The target is 1-deoxy-D-xylulose-5-phosphate synthase from Syntrophorhabdus sp. PtaU1.Bin002, possibly a single domain of it.

Target sequence: MVIMSPKDENELRHMIKTALDYSGGPIAVRYPRSDGVGAKIDQDVFSIPIGSWESLQDGHDAVLLAVGSMVYPSLEAGSLLRRDGFHVGVVNARFVKPLDDAFLTRIANQHKFVVTLEENVLAGGFGSAVVEFLIDHDFQDVRVKRIGLPDCFVEHGAQTLLRGHHGLSPDKIADTVRSFLEHNGAPKATKLYE

Starting minibinder: GVKVGGVEVRAFWIDKNGEIKELEEEELSEDEEKLEEQIEEVVEETVGNVLIVFDPEKDGVFVFIDKDVSEEDVEKVLEKVSNIVKEIFENN

Predicted structure:
Amino acid sequence: MVIMSPKDENELRHMIKTALDYSGGPIAVRYPRSDGVGAKIDQDVFSIPIGSWESLQDGHDAVLLAVGSMVYPSLEAGSLLRRDGFHVGVVNARFVKPLDDAFLTRIANQHKFVVTLEENVLAGGFGSAVVEFLIDHDFQDVRVKRIGLPDCFVEHGAQTLLRGHHGLSPDKIADTVRSFLEHNGAPKATKLYE
Amino acid sequence: GVKVGGVEVRAFWIDKNGEIKELEEEELSEDEEKLEEQIEEVVEETVGNVLIVFDPEKDGVFVFIDKDVSEEDVEKVLEKVSNIVKEIFENN
Repeated sequence: MVIMSPKDENELRHMIKTALDYSGGPIAVRYPRSDGVGAKIDQDVFSIPIGSWESLQDGHDAVLLAVGSMVYPSLEAGSLLRRDGFHVGVVNARFVKPLDDAFLTRIANQHKFVVTLEENVLAGGFGSAVVEFLIDHDFQDVRVKRIGLPDCFVEHGAQTLLRGHHGLSPDKIADTVRSFLEHNGAPKATKLYE
Repeated sequence: GVKVGGVEVRAFWIDKNGEIKELEEEELSEDEEKLEEQIEEVVEETVGNVLIVFDPEKDGVFVFIDKDVSEEDVEKVLEKVSNIVKEIFENN
């Protein structure tokens, strides 16, 4: 089954068109129950190529592969990280299945640090599929940090509040990515002046 | 509501004219056996979300909504999806 996740209401319209035009089998659109992000609505609706991701921001320090509701929080996290001197790419990983194999291969050849972001349980999720792809295609040098929900009871409530509790707010995403990059970079043992 | 893959949801059918019908468990399991297996696999990941499933053998979409979503939000989601489906079939 093909599985898509829109970043906003505009992409939802394109994804419903994509689903209605698709004849290769069952196709699903998975999007959050919360209010939309107020995206500009395109005049026309078109089919998205199956298995295609979208680059939203370039950056050489790491690439954030964000699914659905995590796309805009990841863009904001990218802005916060830039203030700290970290330039991260942000990708709208709008197909959870299939992965964009060509895009992911290019990322793996150009980057050592990849972060996956999903508002879903990490076990068996999007991040797991990305790691599996990288291992199976001999990209073992790529370091991956997965950001998502723990395998436990998930509370109900406002989306913003739930994201804060599970480390999915832009500030907490930025903190996790910064720690990931710093842990694999300069050690804190630079206190030689003492 | 109905139970799909161990998750309690409200299930709807939206046809090409944008007409909405809420489905009972019997309607879902009896009429859509082949699609049901694929839906169950995906719905387990739909906690707190809306899932829209399309089968190319049918002229419409299934919509599955978490049972804990408010009636107001259910109505908003269904109206939005219905309007999009209608727009696409009228213009394409």

All structures here, and every shift in binding for better or worse, are computed predictions that no measurement has confirmed.

## Round 1: V77I

V77I scores level with the parent, which for now is the starting design. In the binder's second helix, V77 rests against target Y31, whereas the slightly larger isoleucine makes no consistent contact. That particular touch seems dispensable, and the parent stays.

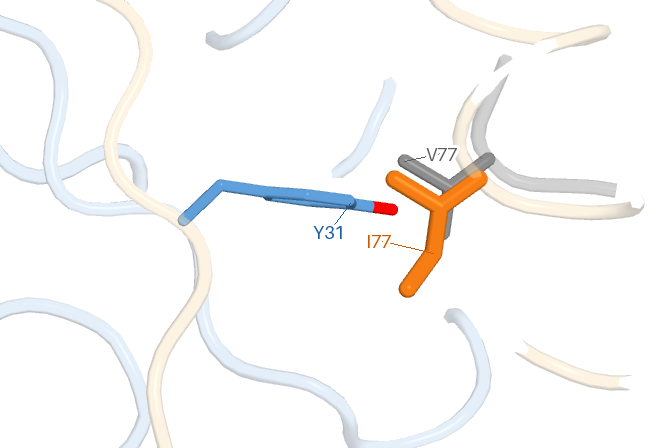
Binder change V77I beside target Y31, with the old side chain gray, the new one orange and target residues blue. Dashes in these pictures mark polar contacts in a single prediction; the description keeps to bonds found in a majority of the models.

## Round 2: E45P/N49I/K80A

E45P/N49I/K80A scores about the same as the parent and is not kept. At the end of the binder's first helix, E45 only brushes target R30 and N120, and proline only brushes V121 and V154. Binder loop residue 49 loses its packing on target Y31, and shortening K80 gives up target E9. A new salt bridge from binder E41 to target K97 may help offset those losses.

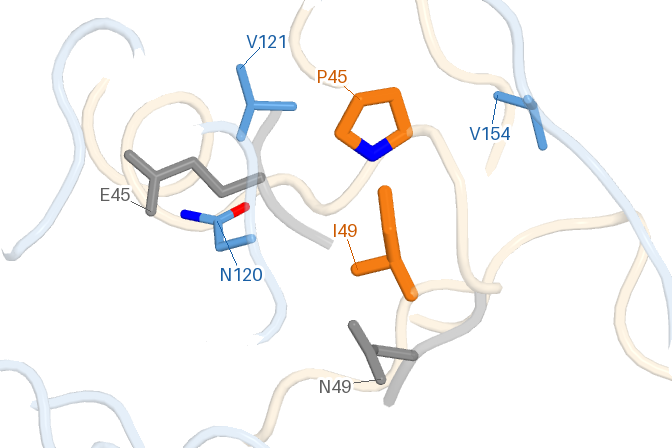
E45P and N49I near target N120, V121 and V154, with the old binder laid onto the new pose.

## Round 3: L51F

With L51F, the design again scores even with the parent, which is retained. L51 lies on the binder's fourth strand, which pairs with a target strand through backbone hydrogen bonds. The leucine packs against target R30, while phenylalanine merely grazes V29 and R30, so the ring appears to find nothing extra to hold.

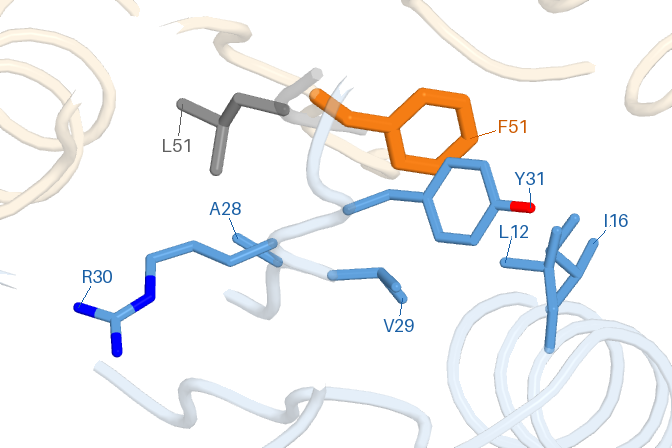
L51F with target A28, V29, R30 and Y31 among the surrounding residues.

## Round 4: E45K/I52F/I88L

E45K/I52F/I88L scores on a par with the parent and is set aside. On the binder's pairing strand, F52 keeps the backbone hydrogen bond to target V29 and packs against L12, V29 and Y31. In the second helix, L88 covers target I16, K17 and L20 just as isoleucine did, and binder K45 reaches the backbone of target G124. Both hydrophobic swaps look tolerated, at least in this combination.

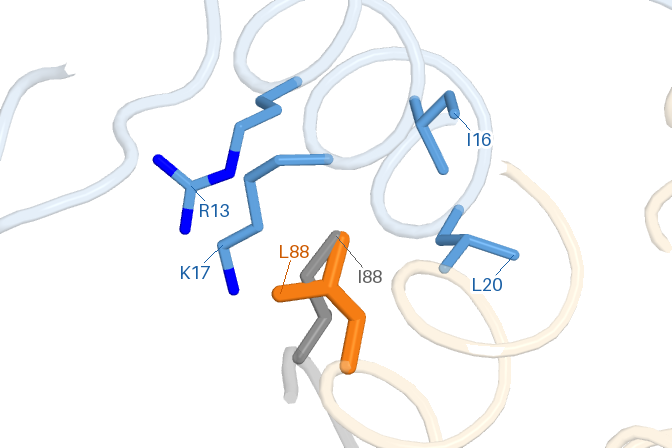
I88L against target R13, I16, K17 and L20.

## Round 5: I39V/T46Q/F62Y

I39V/T46Q/F62Y scores above the parent and takes its place. In the binder's first helix, I39 hardly reached target M1, but valine settles against M1 and P26. In the following loop, T46 had no lasting contact, and the longer glutamine reaches target I3. Binder position 62, on the fifth strand, stays off the target with either ring. A closer fit along the target's N-terminal stretch may explain the gain, though no single change can be credited.

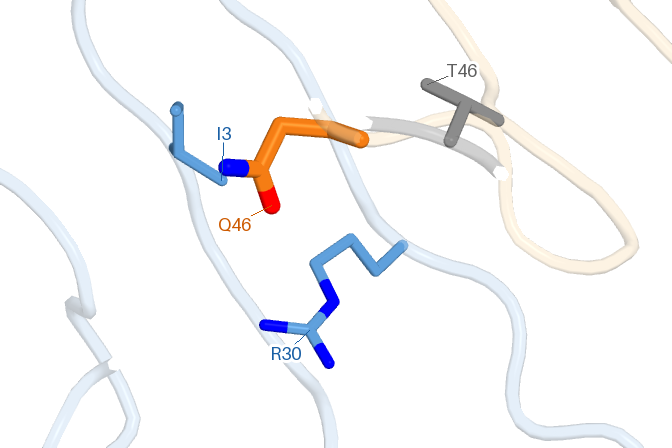
T46Q near target I3 and R30, with the old binder laid onto the new pose.

## Round 6: N49Q/L51R/I88Q

N49Q/L51R/I88Q scores far below the new parent and is dropped. Binder N49 had been hydrogen bonding to target R33, a link glutamine does not make. R51 gives up leucine's packing on target A28 and R30, and puts a positive charge near that arginine. Q88 still meets target K17 and L20 but loses I16. Since phenylalanine also loosened the packing at 51 without cost, the polarity introduced at 51 and 88 is a likelier culprit, but the three effects cannot be separated.

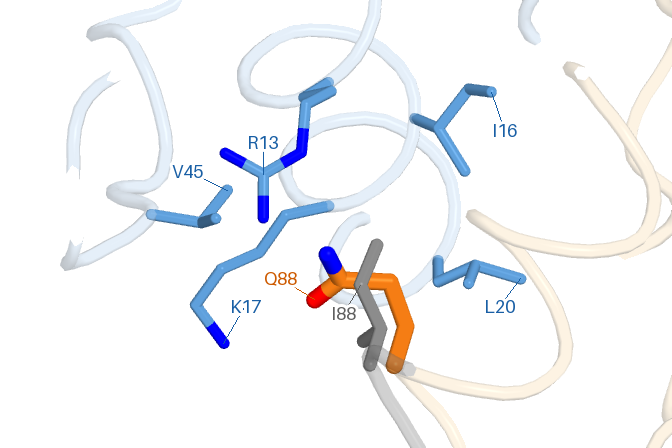
I88Q facing target R13, I16, K17 and L20.

## Round 7: V50L/V85E/E87G

V50L/V85E/E87G also scores far below the parent, which stands. On the binder strand, L50 preserves valine's backbone bond and packing with target Y31. In the second helix, E85 replaces a valine that lightly touched target I16, and G87 removes the salt bridge to target R13. The pose shifts, and contacts with target M1 and P26 are lost. A charge at a probably sheltered site and a flexible glycine could each unsettle the helix.

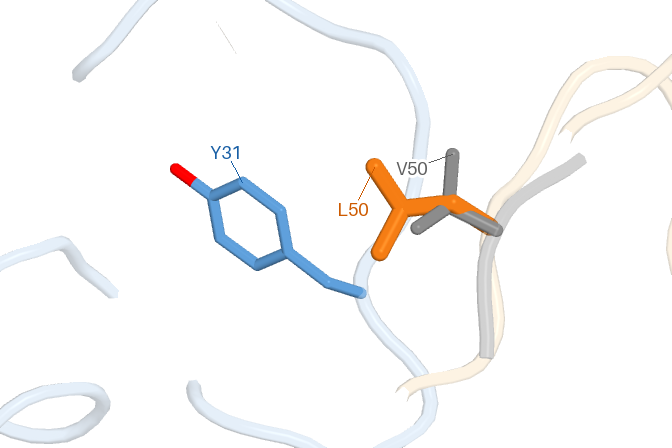
V50L beside target Y31.

## Round 8: F89Y

F89Y scores neither above nor below the parent and is not carried forward. Near the end of the binder's second helix, both rings pack on target L20. The ring presumably supplies the useful contact, and the added hydroxyl finds no partner on the target.

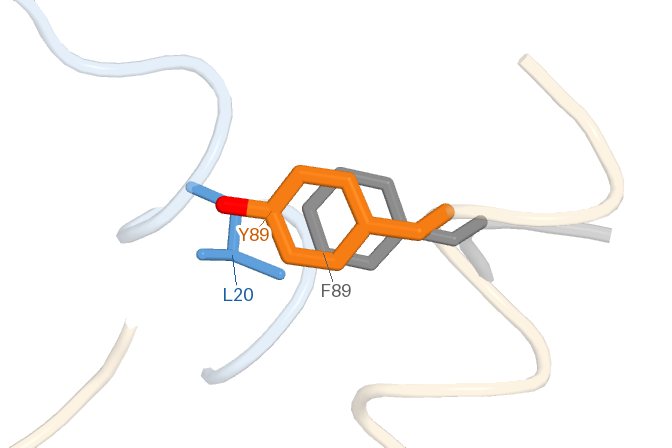
F89Y against target L20.

## Round 9: I52R

On its own, I52R scores below the parent and is discarded. Binder I52 makes a backbone hydrogen bond to target V29 in the middle of the strand pairing. With arginine that bond is gone, the residue only skims target M1, I27 and A28, and the pose moves. Phenylalanine was accepted here, which suggests that the trouble is a charge facing a greasy surface more than bulk.

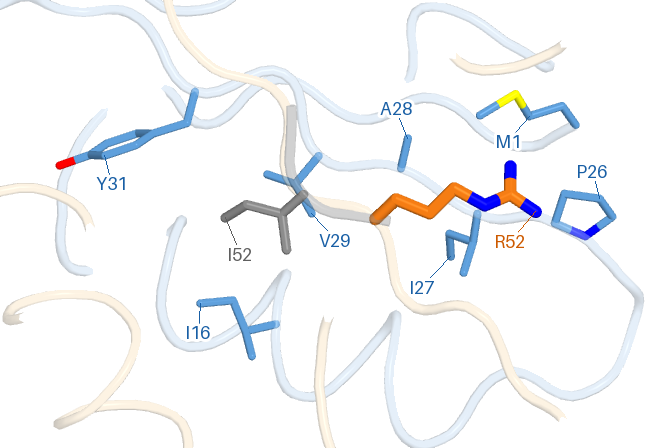
I52R with target M1, I27, A28, V29 and Y31 among the residues drawn.

## Round 10: L51S/K76R/V77R

L51S/K76R/V77R scores below the parent, so none of it is kept. Serine is too short to reproduce binder L51's packing on target A28 and R30. In the second helix, R76 maintains lysine's salt bridge to target D35, while R77 trades packing on target Y31 for contact with R33 and hydrogen bonds to the P32 and R33 backbone. Binder V39 also leaves target M1 and P26. The new polar bonds may not repay the loss of two hydrophobic side chains.

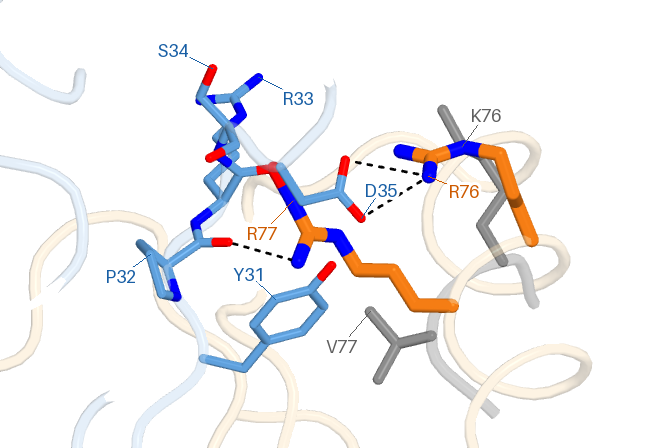
V77R and K76R along the target segment from Y31 to D35.

## Round 11: V39I/V42L/F89Y

For V39I/V42L/F89Y, the design scores level with the parent, which remains in place. Restoring isoleucine at binder position 39 loses the contacts with target M1 and P26. One helical turn along, L42 packs on target M1 and I3 as valine did, and binder Y89 again sits on target L20. This hints that the V39 contacts are not essential, unless the other changes compensate.

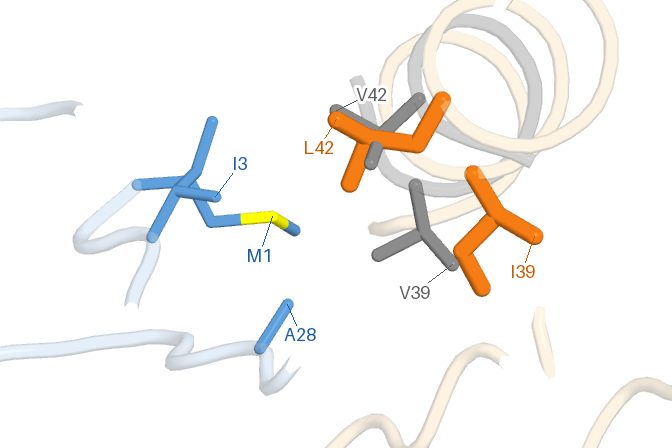
V42L and V39I near target M1, I3 and A28, with the old binder laid onto the new pose.

## Round 12: V47K

V47K scores above the parent and is adopted. Neither residue at this binder loop position holds a steady contact with the target, so direct contacts do not explain the gain. Nearby, binder E45 gains a salt bridge to target K97, and binder N49 packs on target R30. Perhaps lysine suits an exposed loop better than valine and lets its neighbors settle differently.

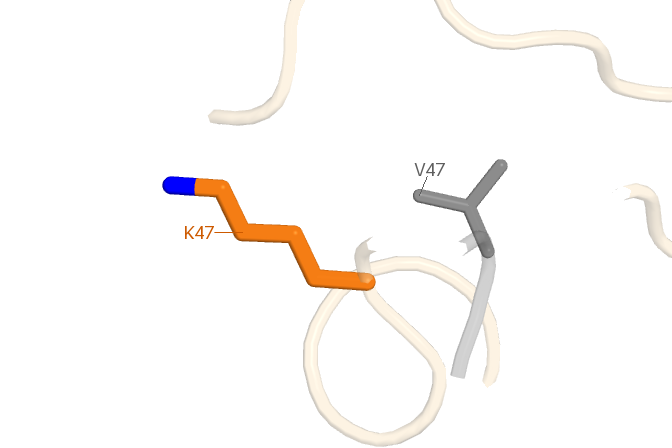
V47K, with the old binder laid onto the new pose and no target residue close enough to draw.

## Round 13: Q46S

Q46S scores below the parent, and glutamine stays. From the binder loop, Q46 packs on target I3 and hydrogen bonds to R30, while serine scarcely reaches R30. The bridge from binder E45 to target K97 disappears too. With the original threonine also making no steady contact, this position seems to need a polar side chain with some reach.

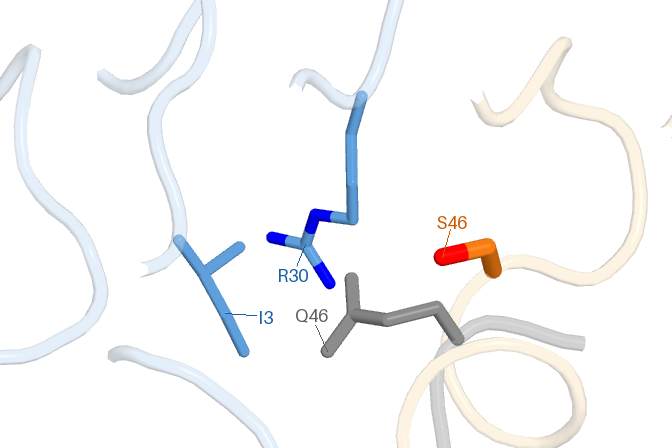
Q46S near target I3 and R30.

## Round 14: E36A

E36A scores above the parent and becomes the new one. In the binder's first helix, neither this parent's glutamate nor the alanine contacts the target consistently, so the effect is probably indirect. Alanine favors helices and removes a charge from a very acidic stretch of the binder. In the new model, binder V39 regains target M1, binder E45 switches its salt bridge from target K97 to R30, and binder Q46 packs on target R33.

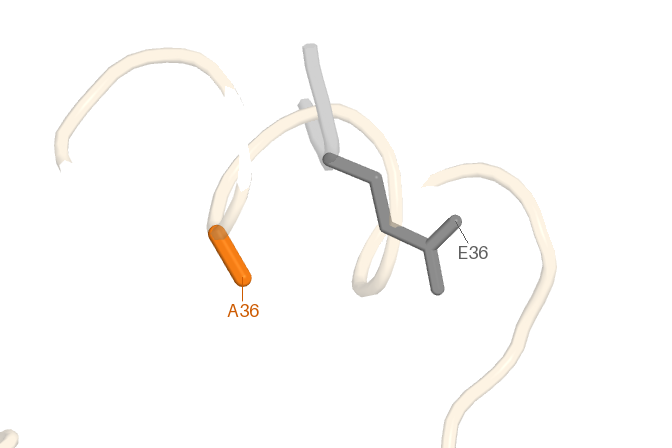
E36A, with no target residue close enough to draw.

## Round 15: I52T

I52T scores far below the parent and is rejected. Binder T52 keeps the backbone hydrogen bond to target V29, so that bond alone is not enough. Threonine branches like isoleucine but is smaller and carries a hydroxyl, probably a poor match for target L12, I16 and V29 nearby. Binder Q46 and K47 also lose contacts with target R33. Together with the arginine and phenylalanine results, this points to a need for a sizable nonpolar side chain.

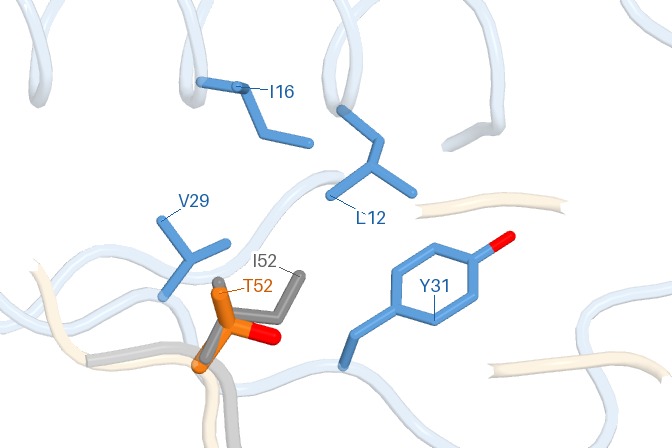
I52T among target L12, I16, V29 and Y31.

## Round 16: Q46L/K80M/F89L

Q46L/K80M/F89L scores below the parent and is not taken up. Binder Q46 now hydrogen bonds to target R33 and packs on R33 and L149, and leucine does none of this. M80 exchanges lysine's salt bridge to target E9 for packing on L12 and Y31, while binder L89 still meets target L20. Position 46 is the leading suspect, because serine there was costly alone and a variant lacking K80 held level, but this round does not isolate it.

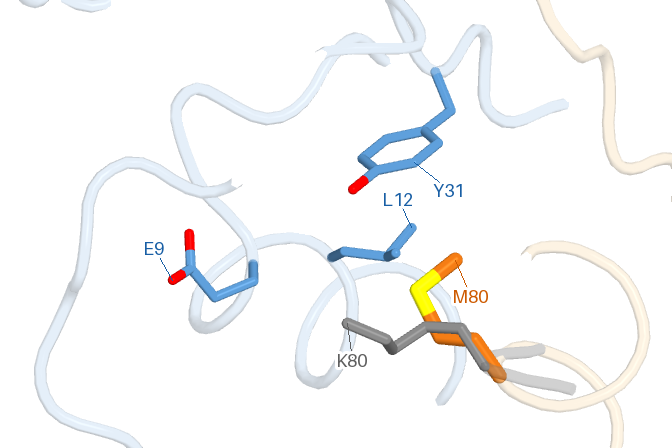
K80M near target E9, L12 and Y31.

## Round 17: I84V

I84V scores about even with the parent, which is kept. In the binder's second helix, I84 packs on target L12, R13 and I16. Valine, one carbon smaller, lets go of L12 but holds the other two, and that appears to be sufficient.

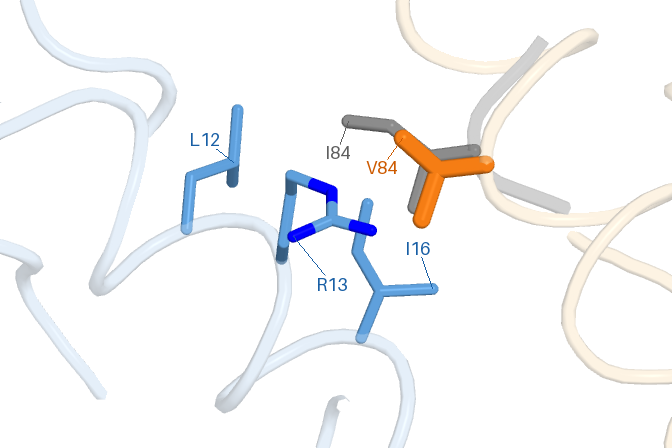
I84V against target L12, R13 and I16.

## The final design

The best design is the one from round 14, carrying E36A/I39V/T46Q/V47K/F62Y. It scores far above the start, and its interface is predicted with confidence.

Final sequence: GVKVGGVEVRAFWIDKNGEIKELEEEELSEDEEKLAEQVEEVVEEQKGNVLIVFDPEKDGVYVFIDKDVSEEDVEKVLEKVSNIVKEIFENN

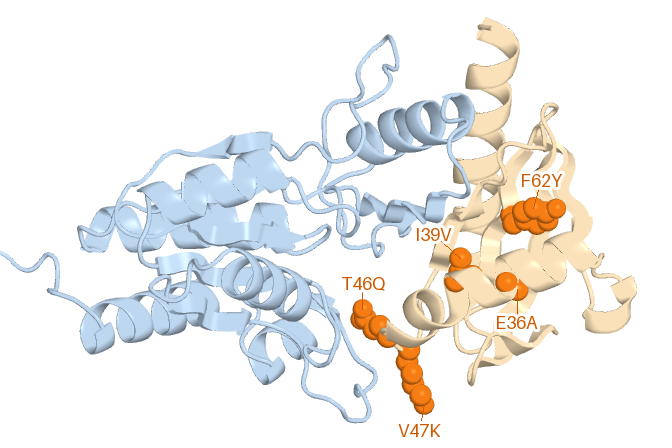
The whole final complex, with the target pale blue, the binder pale orange and the side chains that differ from the start as orange spheres.

The predictions favor a binder that pairs a strand with the target's, with binder V50, I52 and F54 making backbone hydrogen bonds to target Y31, V29 and I27. Position 52 has the clearest requirement, a substantial hydrophobic side chain, since threonine and arginine each lower predicted binding. Binder F54, never varied, packs broadly on target I16, A19, L20, I27 and V29. Binder position 51, over target A28 and R30, accepts leucine or phenylalanine.

Alongside the strand, binder positions 84, 88 and 89 cover the target helix from L12 to L20. The models tolerate similar side chains here: valine at 84, leucine at 88 and tyrosine at 89. Binder V39 and V42 add nonpolar contacts with target M1 and I3.

Around this core, the predictions prefer polar residues. Binder position 46 does best with glutamine, which is long enough to hydrogen bond to target R30 or R33, and binder E45 and K80 pair with target R30 and E9. Lysine at binder position 47 and alanine at 36 each improve predicted binding without a steady side-chain contact.

The main things to avoid in the binder are polarity at 52 and a short side chain at 46. On the weaker evidence of combined changes, the predictions also disfavor polar or charged residues at 51, 85 and 88, and glycine at 87.